Target, the urease accessory protein UreE from Psychrobacter: MKIYTQRLDKSDLNAVQQALIDSHKKAKNFLYLDFDTRQRSRFKAETQHQEAVGVDLPRTETIKNGSVLADNQGNLIQIMAAKQALIEVTADNSFDLMKGAYHLGNRHVPLMITPKALYFEPDHVLEAMLNQLRLRTQAVQAPFEPETGAYKGNHGGHSHGHDHSHRHGHSHD

Starting design, a helical minibinder of 63 residues: VVARSLPDNPEDIALLERLVERAKAGDEDALRALRVLEEQVKGDEEARRIVERYMRELRRRSQ

The two are predicted to dock like this:
């Protein structure tokens, strides 16, 4: 089993590393991870080709959609956001959608925002609240890459209040 | 930005050597990566020569 211990910046890949990533793209050989798994530093997973892999990253590293990981033998793998159960929120106009985003954000809900919809992980109480606001909700399967907070390392619903990421870098895009 | 540092970089050469050994052992991912690398270095004569040197050994012994 290959164990991936390092995250590489895509801008720093050398020619051999880029060729390896490009060949994996051609073979559609990715590691698909849902949002919760991408927040972990240590776990096991399977590739698109059912190969078992381990991930063991420093706690200061963050896995995002498109992240490139390396093992100690020069093997690379690229992470993609897996489709997962989400609630899609829509409205007749963008103003009502903005109100939905405000209420969800006020409750610290990890939220993916697009021009026409909001997405969050299923929660019956939140769905009921949104329906009372006359917003439409629908269960979907989609990749989830929620908005990052104003401070790096502050993720609603995952590591909230934990001390293990105290030295985590803080910046916003 | 893709860095092109193959010619005299020992770390890059070590990675290339490992990729070739994997391809000799029948690793299709490694073989596919080597083909991609060959294409990507066509515009850099020195890199092309280095890659071709290693690929020549693979082709002589390929399955």
């Amino acid at each position: 089993m290959k164990i991936y211990t390092q995250r590489l910046d895509k801008s720093d890949l050398n020619a051999v590393q880029q060729a390896l990533i490009d060949s994996h793209k051609k073979a559609k050989n990715f590691l698909y991870l849902d949002f919760d798994t991408r927040q972990r530093s240590r776990f096991k997973a399977e590739t698109q080709h059912q190969e078992a892999v381990g991930v063991d990253l420093p706690r200061t590293e963050t896995i995002k959609n498109g992240s490139v990981l390396a093992d100690n033998q020069g093997n690379l793998i690229q992470i993609m956001a897996a489709k997962q159960a989400l609630i899609e929120v829509t409205a007749d106009n963008s103003f009502d959608l903005m109100k939905g985003a405000y209420h969800l954000g006020n409750r610290h809900v990890p939220l993916m925002i697009t021009p026409k919809a909001l997405y969050f992980e299923p929660d019956h109480v939140l769905e009921a609240m949104l329906n009372q606001l006359r917003l439409r909700t629908q269960a979907v399967q989609a990749p989830f890459e929620p908005e990052t907070g104003a401070y790096k390392g502050n993720h609603g619903g995952h590591s909230h209040g934990h001390d293990h990421s105290h030295r985590h870098g803080h910046s916003h895009d | 930005v893709v860095a092109r540092s193959l010619p005299d970089n020992p770390e890059d050469i070590a990675l290339l050597e490992r990729l070739v050994e994997r391809a000799k052992a029948g690793d299709e991912d490694a073989l596919r990566a080597l083909r991609v690398l060959e294409e990507q270095v066509k515009g850099d004569e020195e890199a092309r020569r280095i890659v071709e040197r290693y690929m020549r050994e693979l082709r002589r012994r390929s399955q």

The site centers on a target helix running from Ala15 to His24, with Asn14 just before it and the Gln73 to Asn75 loop nearby. At the start, the binder's second helix lays Leu15 against target Val16 and Gln17, while its Asp12 and Arg22 hydrogen-bond to target Asn14 and Asn75, respectively. The binder's third helix follows the target helix: Leu37 meets target Ala15 and Ala19, Val36 meets Ala19, Ser23 and Lys26, Ala33 meets Leu20, and Gln40 hydrogen-bonds to Asp22.

All structures and outcomes here are computed, not measured, and real binding may differ. Each round applies edits to the parent, the best binder up to that point.

Round 1 is Leu16Gln/Arg18Gln/Ala33Val, which is predicted to leave a poorer binder than the parent. In the parent, Leu16 grazes target Val16, Arg18 grazes the loop around target Gln73, and Ala33 sits against target Leu20. The variant has no reliable placement on the target. A branched valine may crowd Leu20, though either glutamine could also be responsible.

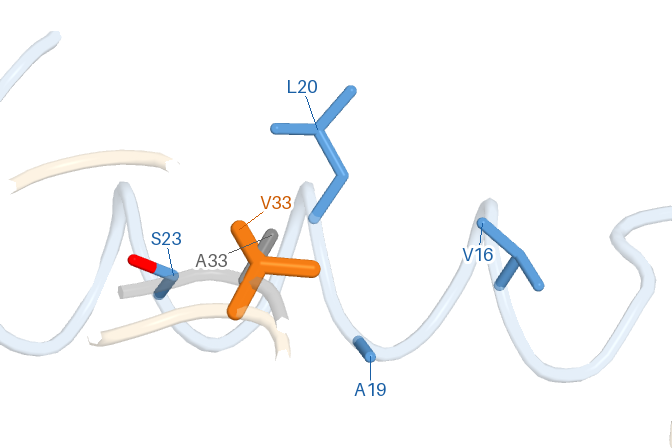
Ala33Val near target Val16, Ala19, Leu20 and Ser23, with the old side chain gray, the new one orange and target residues blue. Only one of the repeated predictions is pictured each time, with dashes for its possible hydrogen bonds; a bond that most other predictions lack is treated as absent in the text.

In round 2, the binder with Asp29Asn/Ala33Met should bind less avidly than the parent. Binder Asp29 rests against target His24, and asparagine keeps its shape but drops its charge. Methionine puts a long side chain where only a methyl group faces target Leu20. No dependable binding mode emerges, and the edits cannot be separated.

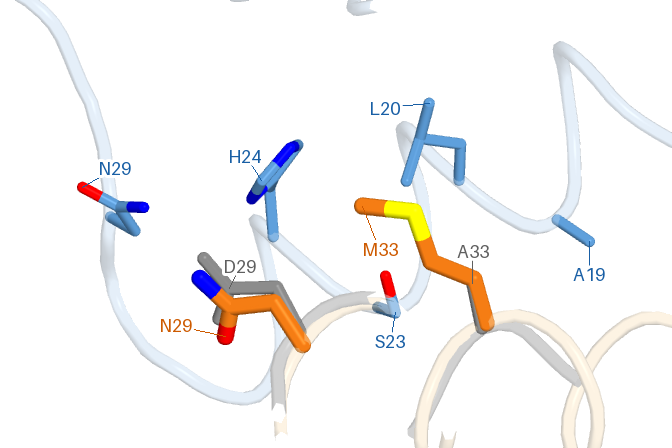
Ala33Met and Asp29Asn, overlaid on the parent's pose, near target Leu20, Ser23, His24 and Asn29.

With Leu6Gly/Ala33Asn in round 3, the predicted grip on the target is worse, and the pose is uncertain. Glycine removes a light touch on target Val16 and may loosen the binder's first helix. Asparagine brings a polar amide up to the greasy target Leu20, where it would probably lack hydrogen-bond partners.

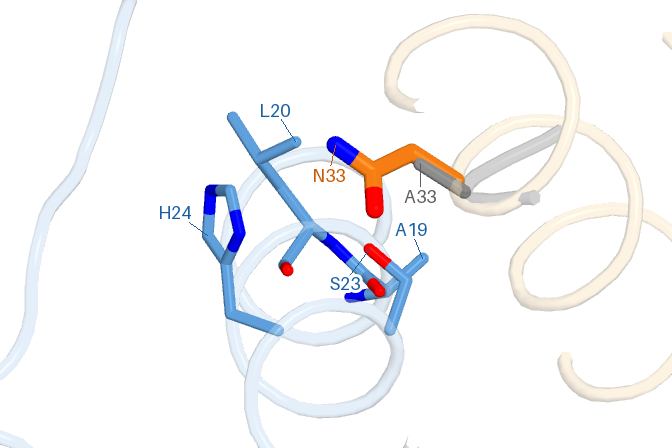
Ala33Asn, overlaid on the parent's pose, near target Ala19, Leu20, Ser23 and His24.

Round 4, Leu15Ala/Arg22Tyr, is predicted to weaken the binder. Alanine is likely too short to cover target Val16 and Gln17 as Leu15 does, and a rigid tyrosine may not reproduce the hydrogen bond from Arg22 to target Asn75. With both contacts of the second helix altered, the model cannot place the binder with confidence.

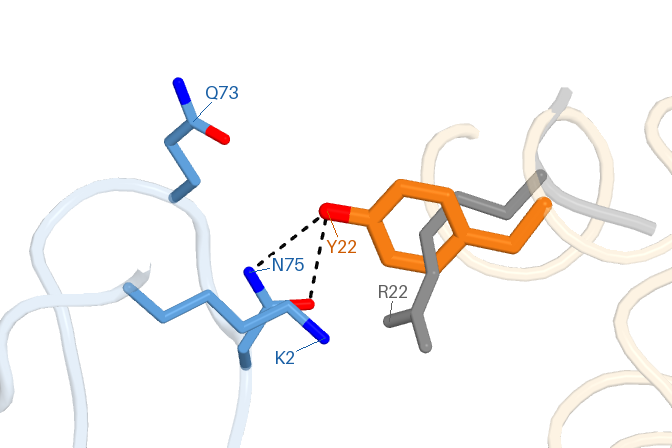
Arg22Tyr near target Lys2, Gln73 and Asn75.

The round 5 binder, with Asp29Gln/Ala33Ile/Gln40Ala, should bind less avidly than the parent, and it finds no settled position. The edits neutralize the acid beside target His24, add bulk against target Leu20 and remove the amide that bonds to target Asp22. Valine, methionine, asparagine and isoleucine at binder position 33 have all appeared in weaker designs. This suggests a tight space, although none was tried alone.

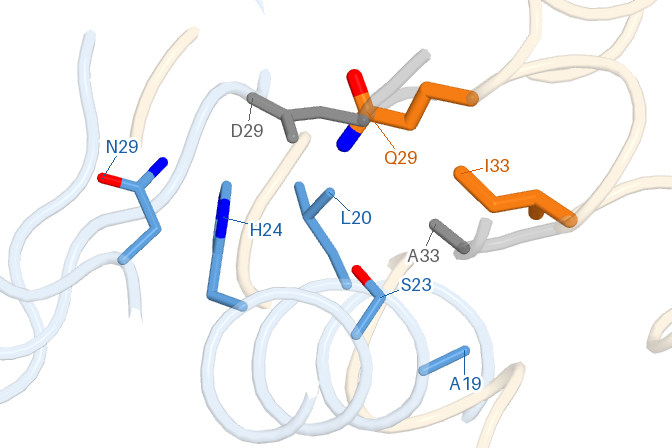
Asp29Gln and Ala33Ile, overlaid on the parent's pose, near target Leu20, Ser23, His24 and Asn29.

With Ser5Arg/Arg32Ser in round 6, the binder is expected to grip better, and it becomes the parent. Arg5 just reaches target Asn14, where serine had no lasting contact. Arg32 lay along target Ser23 and Ala27, whereas Ser32 only brushes Ser23. Binder Asp29 also loses its packing on target His24, and binder Val36 its packing on target Lys26. The contacts do not explain the gain.

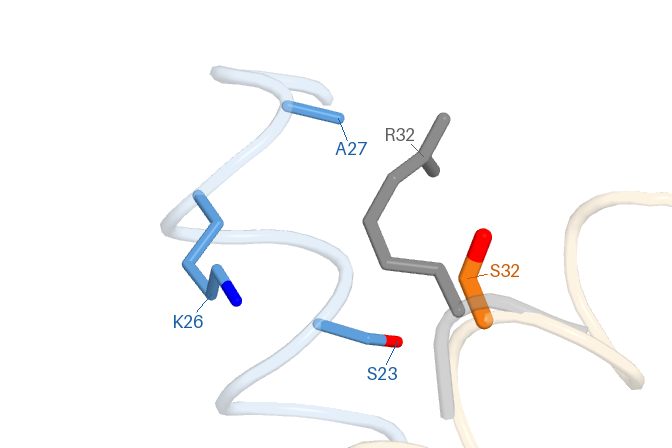
Arg32Ser near target Ser23, Lys26 and Ala27.

Round 7, Val2Ile/Ala3Leu/Asp29Glu/Ile50Val, is predicted to give a better binder, and all four edits carry forward. Leu3 packs against target Ala15, which alanine only skimmed. Glu29 hydrogen-bonds to target His24 and rests against it, where the shorter aspartate had only glancing contact with target Ser23 and Asn29. Binder positions 2 and 50 stay clear of the target. Longer reach at positions 3 and 29 is a plausible explanation, but neither is isolated.

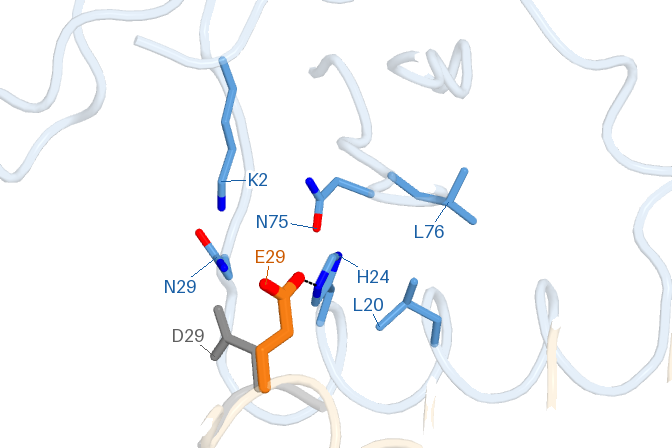
Asp29Glu near target Lys2, Leu20, His24, Asn29 and Asn75.

In round 8, the binder with Asp12Phe/Gln40Met should bind far less avidly than the parent. Asp12 hydrogen-bonds to target Asn14, and Gln40 to target Asp22. Both are swapped for nonpolar side chains that cannot stand in for those bonds, and the pose is no longer trustworthy. These polar pairs may help hold the helices in register.

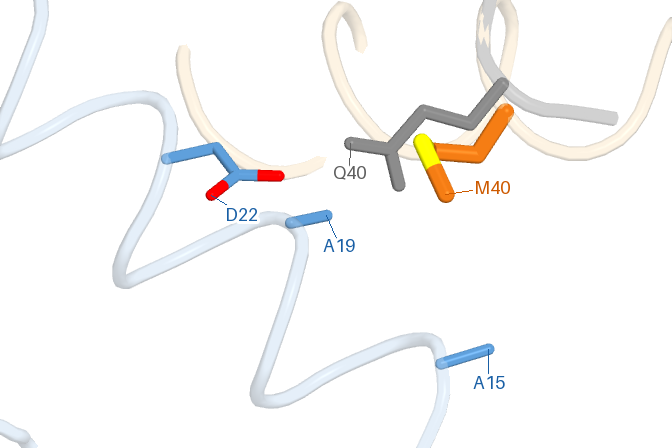
Gln40Met, overlaid on the parent's pose, near target Ala15, Ala19 and Asp22.

With Arg4Ala/Leu16Ile/Lys42Arg in round 9, the modelled grip is much worse, with no clear docking position. The parent's contacts here are slight: Arg4 skims target Leu13, Asn14 and Ala15, Leu16 skims target Val16, and Lys42 makes no lasting contact. They do not account for so large a drop, which might instead reflect the binder's own packing.

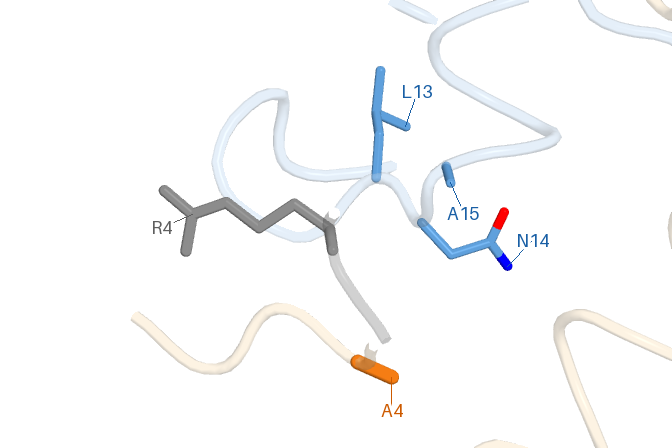
Arg4Ala, overlaid on the parent's pose, near target Leu13, Asn14 and Ala15.

Round 10, Leu3Val/Leu37Tyr, is predicted to leave a far poorer binder, one that cannot be placed reliably. Both leucines lie against target Ala15, and Leu37 also covers target Ala19. Alanines let a partner helix come close, so a tyrosine ring may wedge the surfaces apart, while valine may fall short of Ala15.

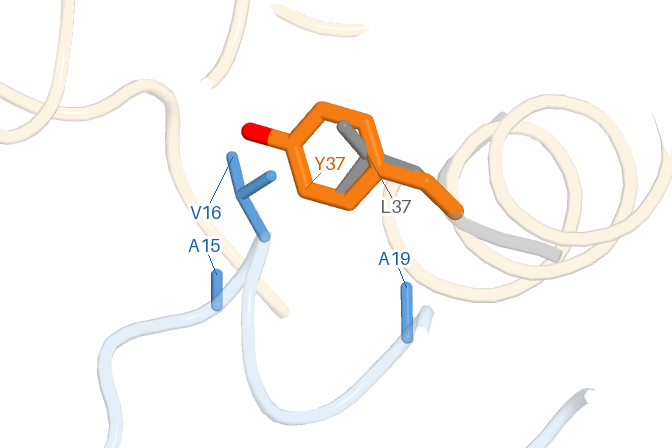
Leu37Tyr near target Ala15, Val16 and Ala19.

The round 11 binder, with Leu6Tyr/Glu29Asn, should bind much less avidly than the parent, and its pose is unresolved. Tyrosine adds bulk where Leu6 lightly touches target Ala15 and Val16. Asparagine is shorter than glutamate and uncharged, so it probably cannot keep the hydrogen bond to target His24.

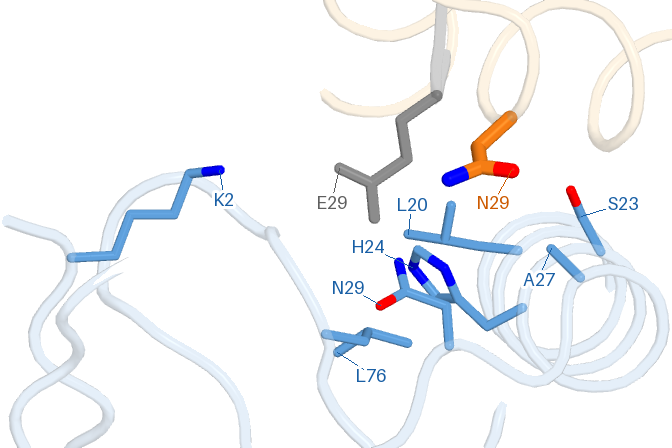
Glu29Asn near target Lys2, Leu20, His24 and Asn29.

With Leu3Thr/Arg5Tyr/Leu16Tyr/Glu29Lys in round 12, the predicted grip is far worse. The binder moves to a different pose, with Tyr5 on target Ser94, Tyr16 on target Phe95 and Lys29 on target Gly105, while Thr3 holds no contact. The packing of Leu3 on target Ala15 and the bond from Glu29 to target His24 are gone. The new contacts evidently do not make up for leaving the original arrangement.

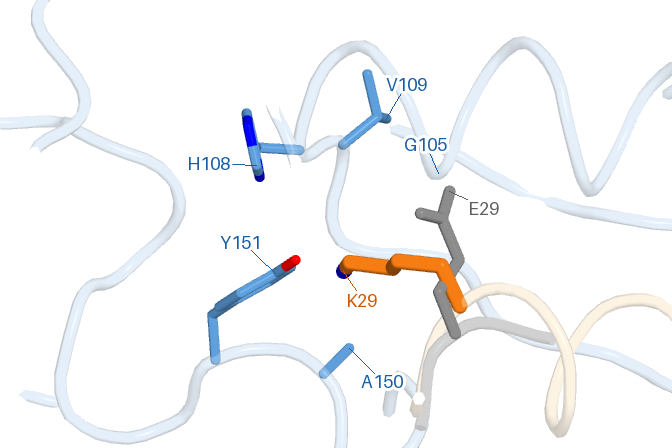
Glu29Lys, with the parent overlaid on the new pose, near target Gly105, His108, Val109 and Tyr151.

Round 13, Arg4Trp/Leu15Trp, is predicted to leave binding about unchanged, and the parent stays. Trp4 lies on target Ala15, which arginine only skimmed. Trp15 keeps the leucine's contacts with target Val16 and Gln17 and extends to Leu20, Gly74 and Leu76. Binder Arg22 gains a hydrogen bond to the backbone of target Gly74. There seems to be room for a large ring at position 15, but the wider contact brings no net benefit in this pair.

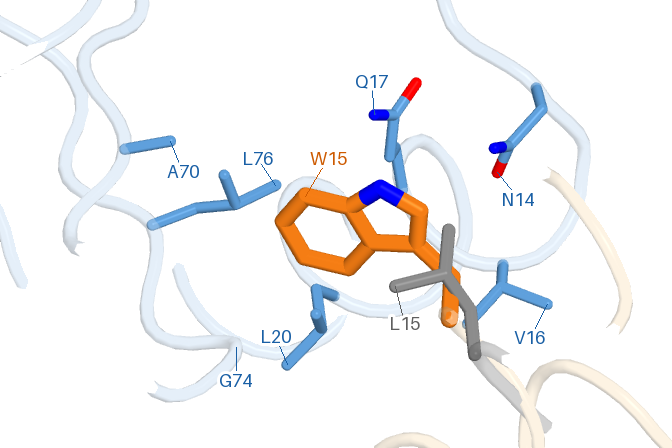
Leu15Trp near target Val16, Gln17, Leu20, Gly74 and Leu76.

In round 14, the binder with Leu3Ile/Leu37Phe should bind far less avidly than the parent, and no convincing pose is found. Both replacements are hydrophobic, so shape is the likelier problem at target Ala15 and Ala19. As in round 10, a side chain branched near the backbone at position 3 accompanies a ring at position 37, and either could be at fault.

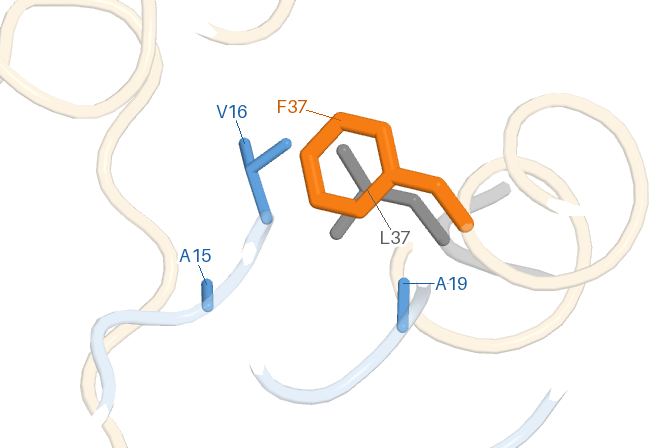
Leu37Phe near target Ala15, Val16 and Ala19.

With Arg22Glu/Gln40Met in round 15, the binder is expected to grip much worse. Glu22 lets go of the target, losing the arginine's hydrogen bond to target Asn75. Met40 trades the bond to target Asp22 for packing on Ala15, Gln18 and Ala19. Binder Arg5 gains packing on target Asn14 and a backbone hydrogen bond with Ala15, and binder Pro7 meets target Val16, while binder Leu15 slips off target Gln17. As in round 8, the lost polar pairs appear hard to replace.

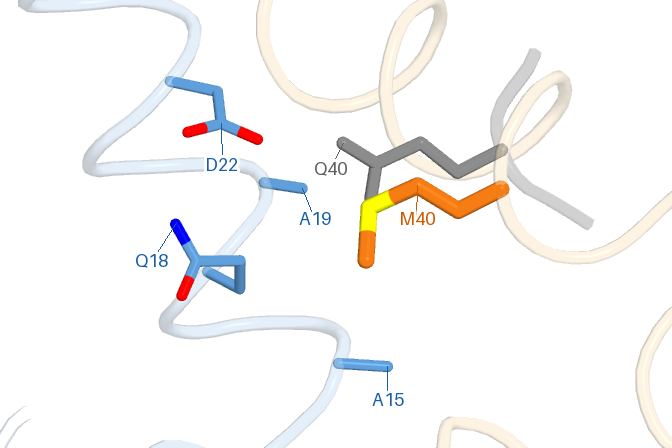
Gln40Met near target Ala15, Gln18, Ala19 and Asp22.

Round 16, Val1Ser/Asp8Asn/Arg18Leu, is predicted to improve the binder and gives the new parent. Positions 1 and 8 sit in binder loops away from the target. Leu18 lightly touches target Gln73 and Gly74, where Arg18 had no lasting contact in the outgoing parent, and binder Arg22 gains a hydrogen bond to the backbone of target Gln73. Removing a neighboring positive charge may help Arg22 settle there, though the edits are not separated.

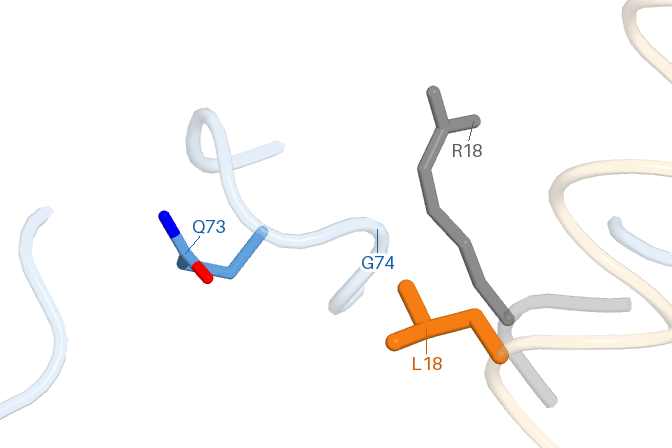
Arg18Leu near target Gln73 and Gly74.

The round 17 binder, with Leu15Asn/Glu29Asn, should bind far less avidly than the parent, and its placement is uncertain. In this parent, Leu15 covers target Val16 and Gly74, and Glu29 forms a salt bridge with target Lys2 and hydrogen bonds with target His24 and Asn29. Asparagine offers neither the greasy surface of the first nor the charge and reach of the second.

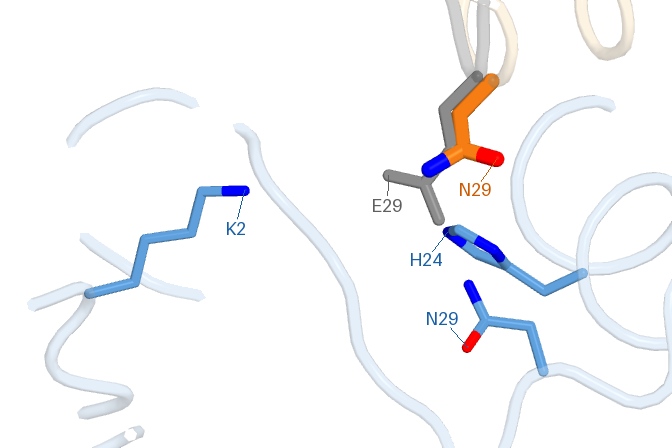
Glu29Asn near target Lys2, His24 and Asn29.

With Arg35Glu/Asp44Tyr in round 18, the modelled grip is better, and both edits are kept. Neither position holds a contact with the target before or after, so the effect is presumably indirect. Binder Ile2 now packs on target Ala15 and Gln18, and binder Leu6 on Ala15. Meanwhile, binder Asp12 loses its hydrogen bond to target Asn14, Leu19 its packing on target Val16, and Leu37 its packing on target Ala15. A small shift toward the binder's first helix may be involved.

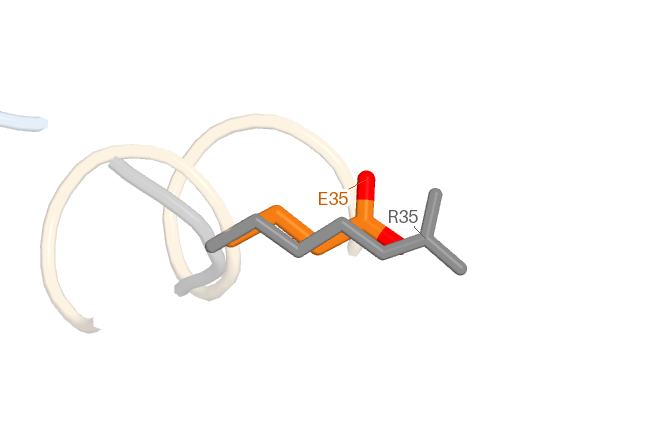
Arg35Glu, with no target residue close enough to be drawn.

Round 19, Ile2Met/Glu11Gln/Leu15Val/Leu16Tyr, is predicted to leave a far poorer binder with no dependable pose. The edits disturb Ile2 on target Ala15 and Gln18, Leu15 on target Val16, Gln17 and Gly74, and the light touches of Glu11 on target Asn14 and Leu16 on target Val16. Valine may be too short at position 15, consistent with the alanine and asparagine variants, but other edits accompany all of them.

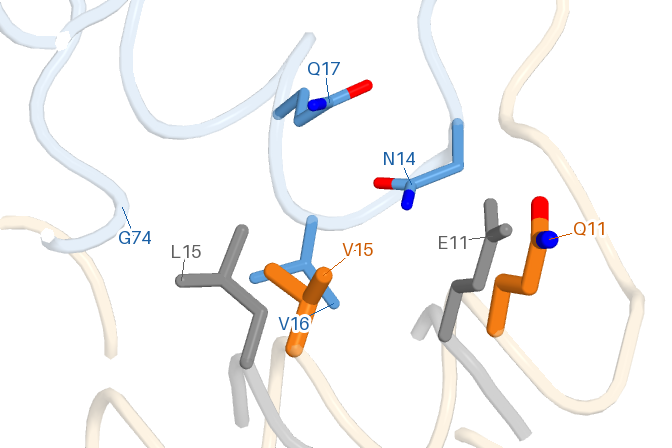
Leu15Val and Glu11Gln, overlaid on the parent's pose, near target Asn14, Val16, Gln17 and Gly74.

The best design is that of round 18, which accumulates the edits of rounds 6, 7, 16 and 18. It is predicted to bind far better than the start, with a confidently modelled interface.

Its sequence is: SILRRLPNNPEDIALLELLVERAKAGDEEALSALEVLEEQVKGYEEARRVVERYMRELRRRSQ

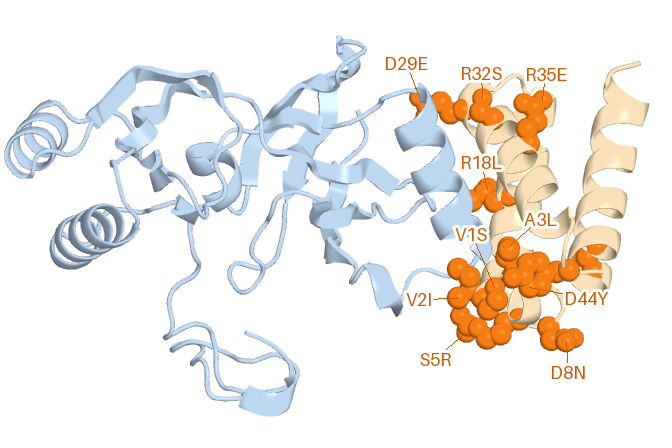
The final complex, with the target pale blue, the binder pale orange and side chains that differ from the start as orange spheres.

The predictions favor a close aliphatic fit along the target helix, with binder Ile2 and Leu6 on target Ala15, Leu37 and Val36 on target Ala19, and Leu19 and a small Ala33 on target Leu20. Binder position 15 appears to need a large hydrophobic side chain over target Val16, Gln17 and Gly74, with leucine sufficient and tryptophan tolerated.

Around this core they favor polar side chains: binder Asp12 bonding to the backbone of target Ala15 and Val16, Arg22 to target Asn75 and the Gln73 backbone, and Gln40 to target Asp22. Glutamate is the preferred residue at binder position 29, with a caveat: its earlier bonds to target Lys2 and His24 are absent from the final model, where it lies near the like-charged target Glu51.

The predictions disfavor anything larger than alanine at binder position 33, rings at 37, short side chains at 15, neutral or positive ones at 29, and loss of the hydrogen-bonding groups at 12, 22 and 40. Replacements for Leu3 and Leu16 also appear only in weaker designs. Since every round combines edits, each of these preferences is an inference.